User: Which surface of the Lactobacillaceae RelE/ParE family toxin, from a type II toxin-antitoxin system, does this nanobody cover?

Target: MMEQWKIIYSNQSRVDLLNIDNYIRYDLLSPMAANRITDKFLNMIKNLNSMPKRYPLYPEEPWYSLGLRYFPVENYIVFYHLEDNKQIVQIIRIMYSGQDISGNLPTKLNN

Starting nanobody: QLQLVESGGGLVQAGGSLRLSCTASGFDNYMGWFRQGPGKEREFVASINFIIGRTYYADSVKGRFTISRDNAKNTLYLQMNSLKSEDTAVYYCATGWPYGGSLGRPDGWDYWGKGTRVTVSS

Predicted structure:
Amino acid sequence: MMEQWKIIYSNQSRVDLLNIDNYIRYDLLSPMAANRITDKFLNMIKNLNSMPKRYPLYPEEPWYSLGLRYFPVENYIVFYHLEDNKQIVQIIRIMYSGQDISGNLPTKLNN
Amino acid sequence: QLQLVESGGGLVQAGGSLRLSCTASGFDNYMGWFRQGPGKEREFVASINFIIGRTYYADSVKGRFTISRDNAKNTLYLQMNSLKSEDTAVYYCATGWPYGGSLGRPDGWDYWGKGTRVTVSS
């Protein structure tokens, strides 16, 4: 169908993605890998403009009840929230899968 | 439909400086500057990723030009210092989703401004 959701990155999610890119590029000395994964993130997130409810709700409270959804990109997890009434996809956080996820997720989801 | 409007072009002596601005009604993942000199193809100058803020420069301008943006104003800037006669061109603001490696190619960009002319006299 012709459904098109608007994608909005939170300030923290932009910082998250930049930090991931910088880590791979400068700490792991892998600039080509940094380019590749950054492009993969941006492309997979752009695809949430269609059928953004296809990924599951995060199973822990309060995020389950708040409607926080998630999907993996390699060793990372993208967290997002939908504003159904405005057809907006809010990108909340992008986190390494091996870190303390629940301790670093926000307990309030803002525009 | 995205609208891109460049400003700040003009006549300047070699060694001088200009700052170009581009205001947009919206933008895609990348914003950038290209230029087209007399009888030449449009060539990449600089770009910035809208999401993470990472910048790229053509070798010919590295160290002399600085791309930046003001997220709150949807405005892209190009600070051009130490200008040379070979910098004479029409400068175009662009935005788009250049796929893999196509960042430096004009056909990877979806929306373009009308251009602003920069003339560097010796």

Expert: It covers a mostly helical face, formed by target residues from R14 to Y26 and from N35 to K46, together with Y9 on a strand. Leucines lie among charged and polar side chains there. Numbering runs sequentially along each chain and follows no antibody scheme. All the structures and binding outcomes discussed here come from a prediction model and are not measurements.

User: What does the substitution N29D do?

Expert: Binder N29 only grazes target L42. The mutant is a better predicted binder and becomes the parent, the design to build on and compare against. D29 lightly touches target L42 and K46, while binder D28 gains a salt bridge to K46 and binder I51 a backbone hydrogen bond to target R14. The added negative charge probably suits the nearby lysine.

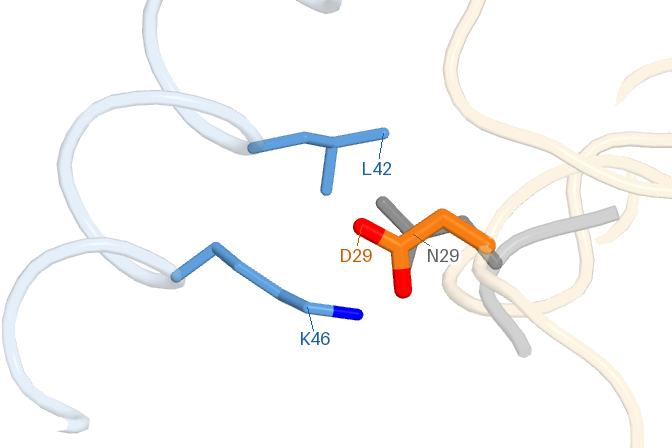
N29D beside target L42 and K46, with the old side chain gray, the new one orange and target residues blue. Only one of the repeated predictions is pictured each time, with dashes for its possible hydrogen bonds; the text goes by what most predictions agree on, which may be fewer bonds.

User: What about F50V?

Expert: Binder F50 hydrogen-bonds to target R14 through its backbone. Valine gives a better predicted binder and is carried forward. V50 itself hardly meets R14, but binder D29 gains a salt bridge to target K46 and binder Y99 settles against target D39 and L42, while binder W97 leaves target N43. A smaller side chain may let the loops seat differently.

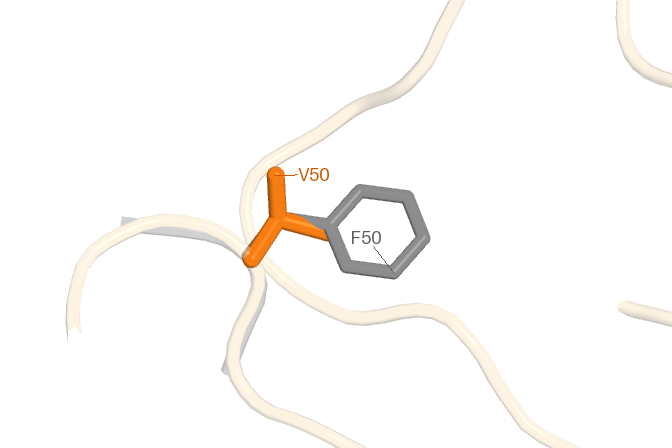
F50V, with no target residue near enough to be drawn.

User: How does D28G fare?

Expert: In the parent, D28 forms a salt bridge with target K46. This mutant is a far better predicted binder and becomes the new parent. G28 has no stable target contact, and binder D29 also loses its bridge to K46. However, binder V50 and G100 gain backbone hydrogen bonds to target R14 and D39 respectively, and binder R54 closes against target D21. Glycine's backbone freedom may allow a fit worth more than the lost charge pairs.

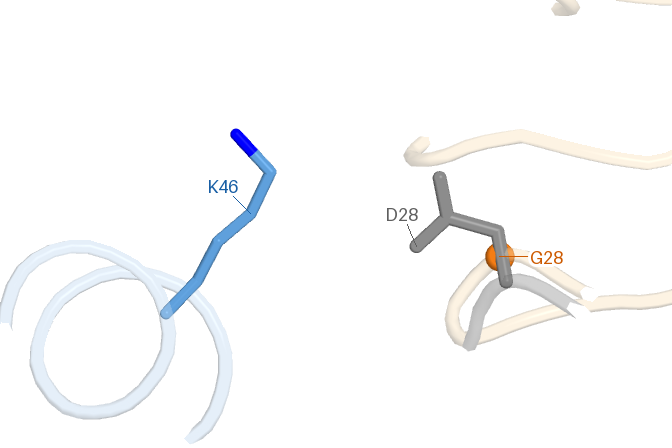
D28G shown with target K46.

User: What happens with I51E?

Expert: Binder I51 rests against target Y9 and L42, and its backbone bonds to target R14. The mutant is a far poorer predicted binder, so isoleucine stays. The model cannot place this nanobody reliably, leaving no new contacts to describe. Burying a carboxylate against an aromatic ring and a leucine is probably costly.

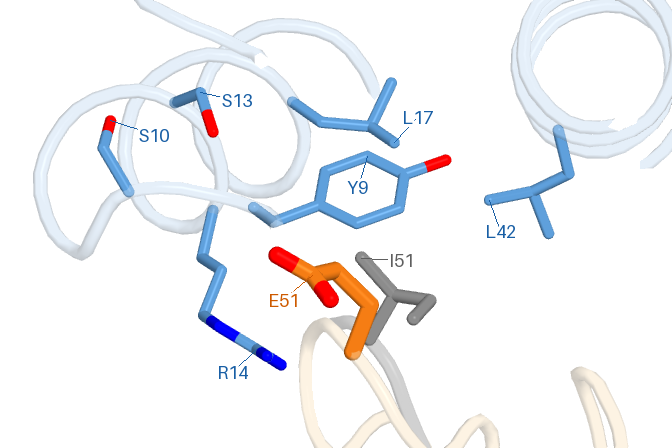
I51E overlaid on the parent's pose, among target Y9, R14, L17 and L42.

User: And R54N?

Expert: Binder R54 forms a salt bridge with target D21, hydrogen-bonds to target N22 and Y26, and lies against target R25 despite their like charges. With asparagine, the nanobody is a far poorer predicted binder, and the parent stands. No dependable pose emerges. Asparagine likely lacks both the reach and the charge to serve this polar cluster.

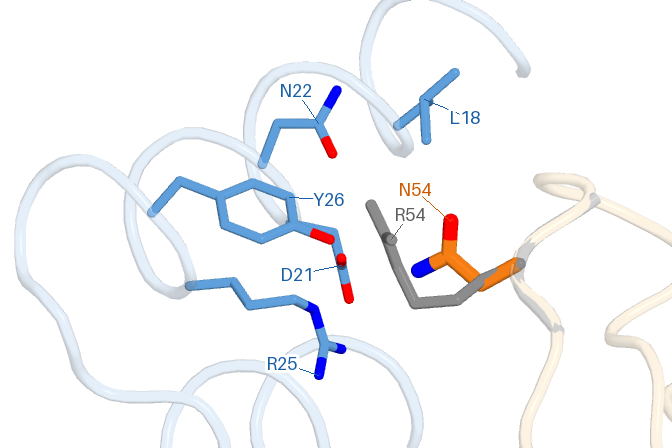
R54N overlaid on the parent's pose, near target D21, N22, R25 and Y26.

User: What does G100Y do?

Expert: Binder G100 makes a backbone hydrogen bond to target D39. The mutant is a poorer predicted binder and is set aside. Tyrosine keeps that bond and adds contact with target N35, but hydrogen bonds from binder Y30 to target D39 and binder I51 to target R14 disappear, as does binder R54's packing with target D21. The extra bulk may nudge the rest of the interface out of position.

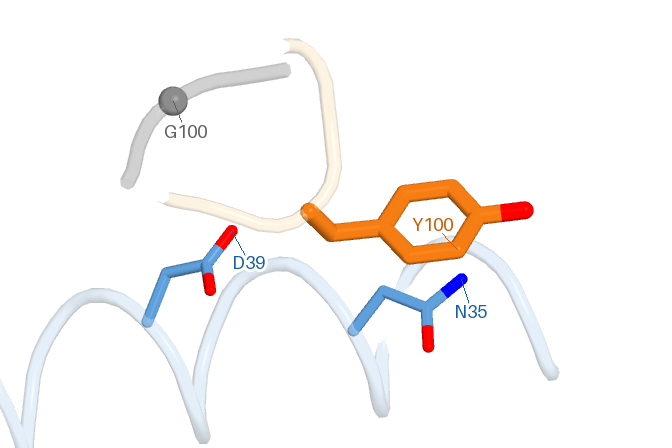
G100Y near target N35 and D39, with the parent overlaid on the mutant's pose.

User: How about I52F?

Expert: Binder I52 nestles against target L17, L18 and D21. Phenylalanine makes a far poorer predicted binder and is not kept. The mutant has no trustworthy placement on the target. Both residues are hydrophobic, so the likely problem is shape: a broad, rigid ring may not fit where a branched chain does.

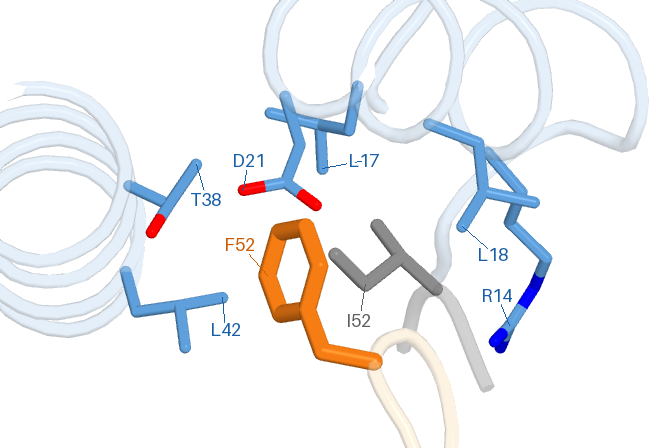
I52F among target R14, L17, L18, D21, T38 and L42.

User: What comes of Y56K?

Expert: Binder Y56 just brushes target R25 and N35. The mutant is about as good a predicted binder as the parent, which is retained. K56 makes no lasting target contact, and binder R54 loses its packing with target D21. Position 56 seems peripheral enough to tolerate this change in chemistry.

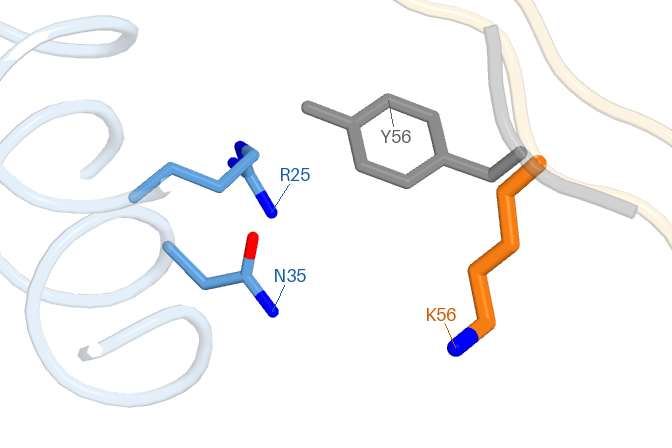
Y56K shown with target R25 and N35.

User: And G100T?

Expert: The parent's glycine meets target D39 through its backbone hydrogen bond. The threonine mutant is a poorer predicted binder, so glycine remains. T100 preserves that bond, adds another to D39 and touches target N35. Meanwhile binder Y30 loses its hold on target D39 and L42, and binder R54 sits less snugly against target D21. As with tyrosine, a side chain here appears to gain local contacts at the expense of others.

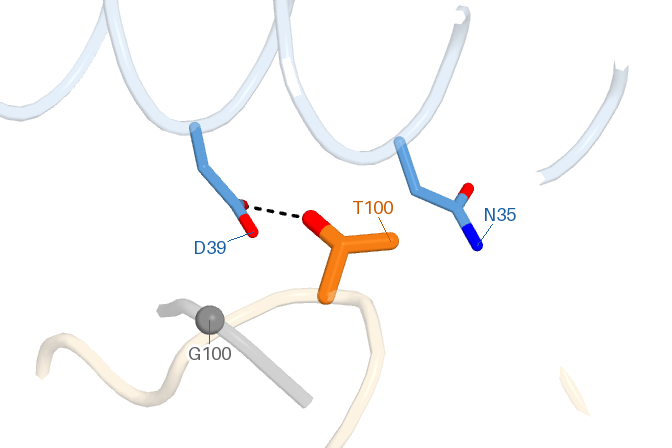
G100T near target N35 and D39, with the parent overlaid on the mutant's pose.

User: What is the effect of V50A?

Expert: Binder V50 bonds through its backbone to target R14. Alanine yields a far poorer predicted binder, and valine stays. The backbone bond survives, and only binder R54's packing with target D21 is lost, so the contacts do not explain so large a drop. Since valine also outperforms phenylalanine, an intermediate size may best support the loop.

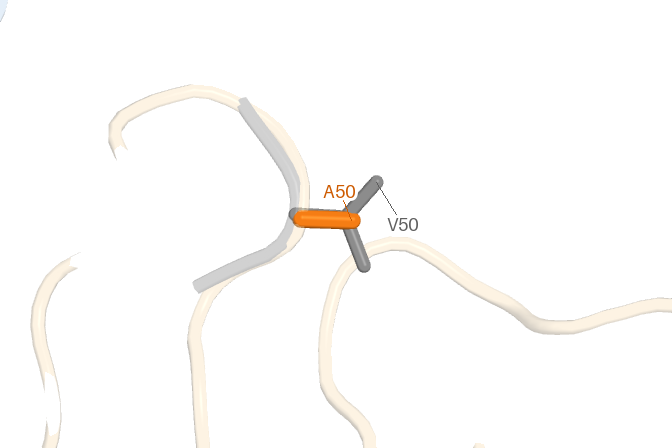
V50A, with no target residue close enough to appear.

User: How does W97Q compare?

Expert: Binder W97 lies against target K46. This mutant is a poorer predicted binder and is not carried forward. Glutamine only skims the lysine, and binder V50 loses its backbone bond to target R14. The broad indole ring probably offers a better surface for the hydrocarbon part of the lysine side chain.

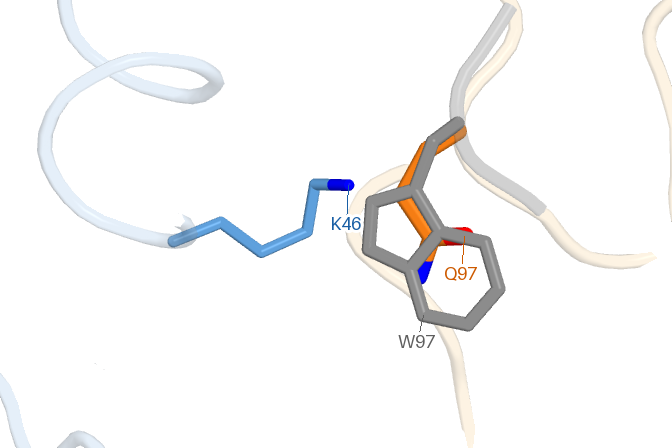
W97Q beside target K46.

User: What about D29S?

Expert: Binder D29 sits against target L42. With serine the design is a far poorer predicted binder, so aspartate is kept. S29 still meets L42, but binder Y30 and Y99 both lose their packing with that leucine, as does binder R54 with target D21. Aspartate may help organize the surrounding loops, or its charge may favor the region near target K46 even without a salt bridge.

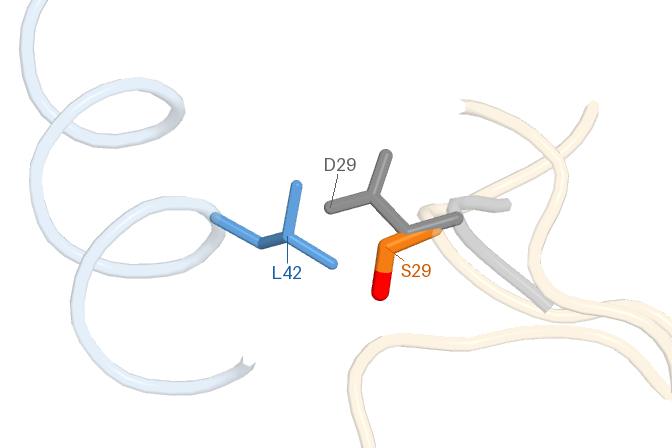
D29S beside target L42.

User: What does R54Q do?

Expert: The parent's arginine engages target D21, N22, R25 and Y26. The mutant is a far poorer predicted binder, leaving the parent unchanged. Its position on the target is too uncertain to assign contacts. Glutamine is longer than asparagine but also neutral, which suggests that a little more reach cannot replace arginine's charged, hydrogen-bonding tip.

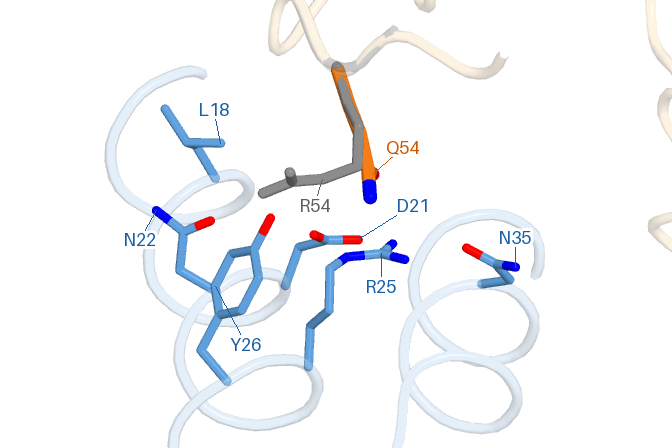
R54Q overlaid on the parent's pose, near target D21, N22, R25 and Y26.

User: How does Y99D fare?

Expert: Binder Y99 spreads across target D39, L42, N43 and K46. Aspartate there makes a far poorer predicted binder and is dropped. D99 has only a glancing contact with target D39, binder Y30 loses its hydrogen bond to that residue, and binder R54 loosens against target D21. The substitution probably costs a broad packing surface while bringing two negative charges together.

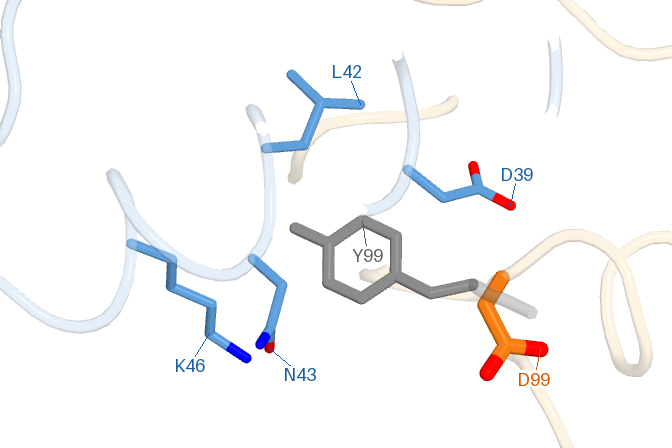
Y99D with target D39, L42, N43 and K46.

User: And R54H?

Expert: Binder R54 pairs with target D21, bonds to target N22 and Y26 and leans on target R25. The histidine mutant is a far poorer predicted binder, so arginine stays. The pose shifts, leaving H54 in faint contact with target L18, D21, N22 and R25. Binder Y30 loses its packing with target L42, and binder V50 its bond to target R14. Shorter and mostly uncharged, histidine likely shares the shortcomings of the two amides.

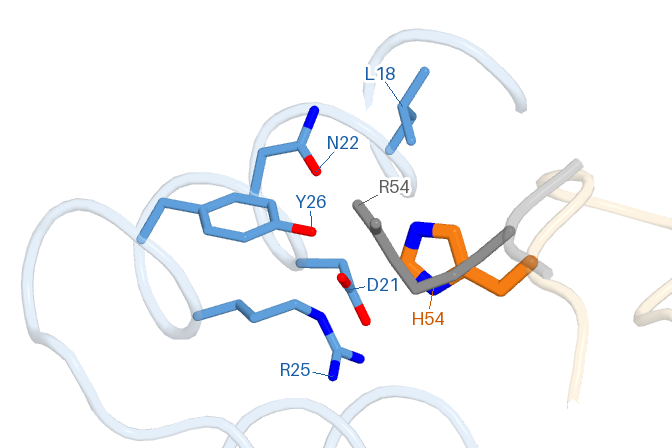
R54H among target L18, D21, N22, R25 and Y26.

User: What happens with D29Y?

Expert: The parent's D29 rests on target L42. This mutant is a far poorer predicted binder and is not adopted. Y29 also contacts L42, while binder Y99 loses its packing there. The ring may crowd that spot, but asparagine and serine also trail aspartate, so the missing negative charge is a plausible common cause.

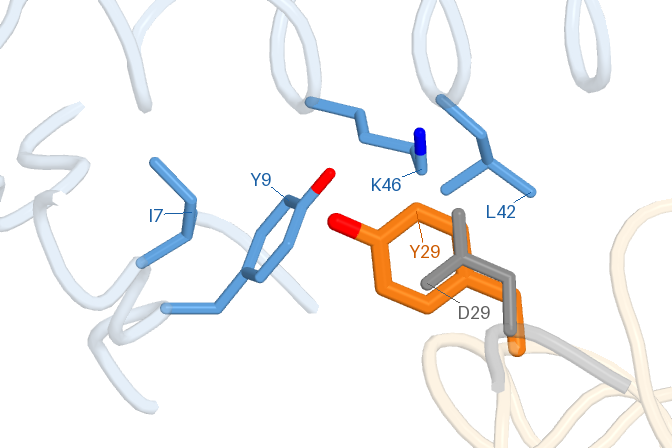
D29Y with target I7, Y9, L42 and K46.

User: Which design comes out best overall?

Expert: The N29D/F50V/D28G mutant does. It is a far better predicted binder than the starting nanobody, and its interface is modelled with confidence.

Its sequence: QLQLVESGGGLVQAGGSLRLSCTASGFGDYMGWFRQGPGKEREFVASINVIIGRTYYADSVKGRFTISRDNAKNTLYLQMNSLKSEDTAVYYCATGWPYGGSLGRPDGWDYWGKGTRVTVSS

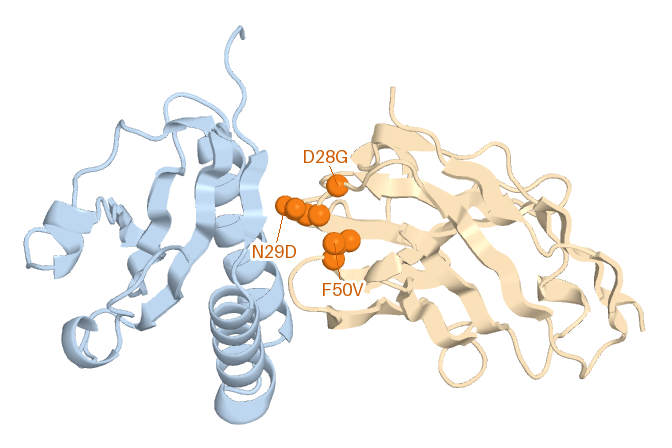
The whole complex, with the target pale blue, the binder pale orange and the N29D/F50V/D28G substitutions as orange spheres.

User: What does this target want from a binder?

Expert: The predictions favor branched hydrophobic side chains at binder positions 51 and 52, with I51 on target Y9 and L42 and I52 on target L17 and L18. They favor arginine at 54 to reach target D21, N22 and Y26. Aromatic binder residues cover the other helical stretch: Y99 spans target D39 to K46, W97 meets K46, and Y30, which is never varied, contacts D39 and L42.

Around these, the preferred binder residues are glycine at 28 and 100, aspartate at 29 and a medium-sized valine at 50, while 56 accepts either tyrosine or lysine. The predictions argue against acidic residues at 51 or 99, a bulky ring at 52, shorter neutral residues at 54, glutamine at 97 and added bulk at 100. They also favor judging a substitution by the whole interface, since a new local contact can accompany a poorer predicted binder and a lost salt bridge a far better one.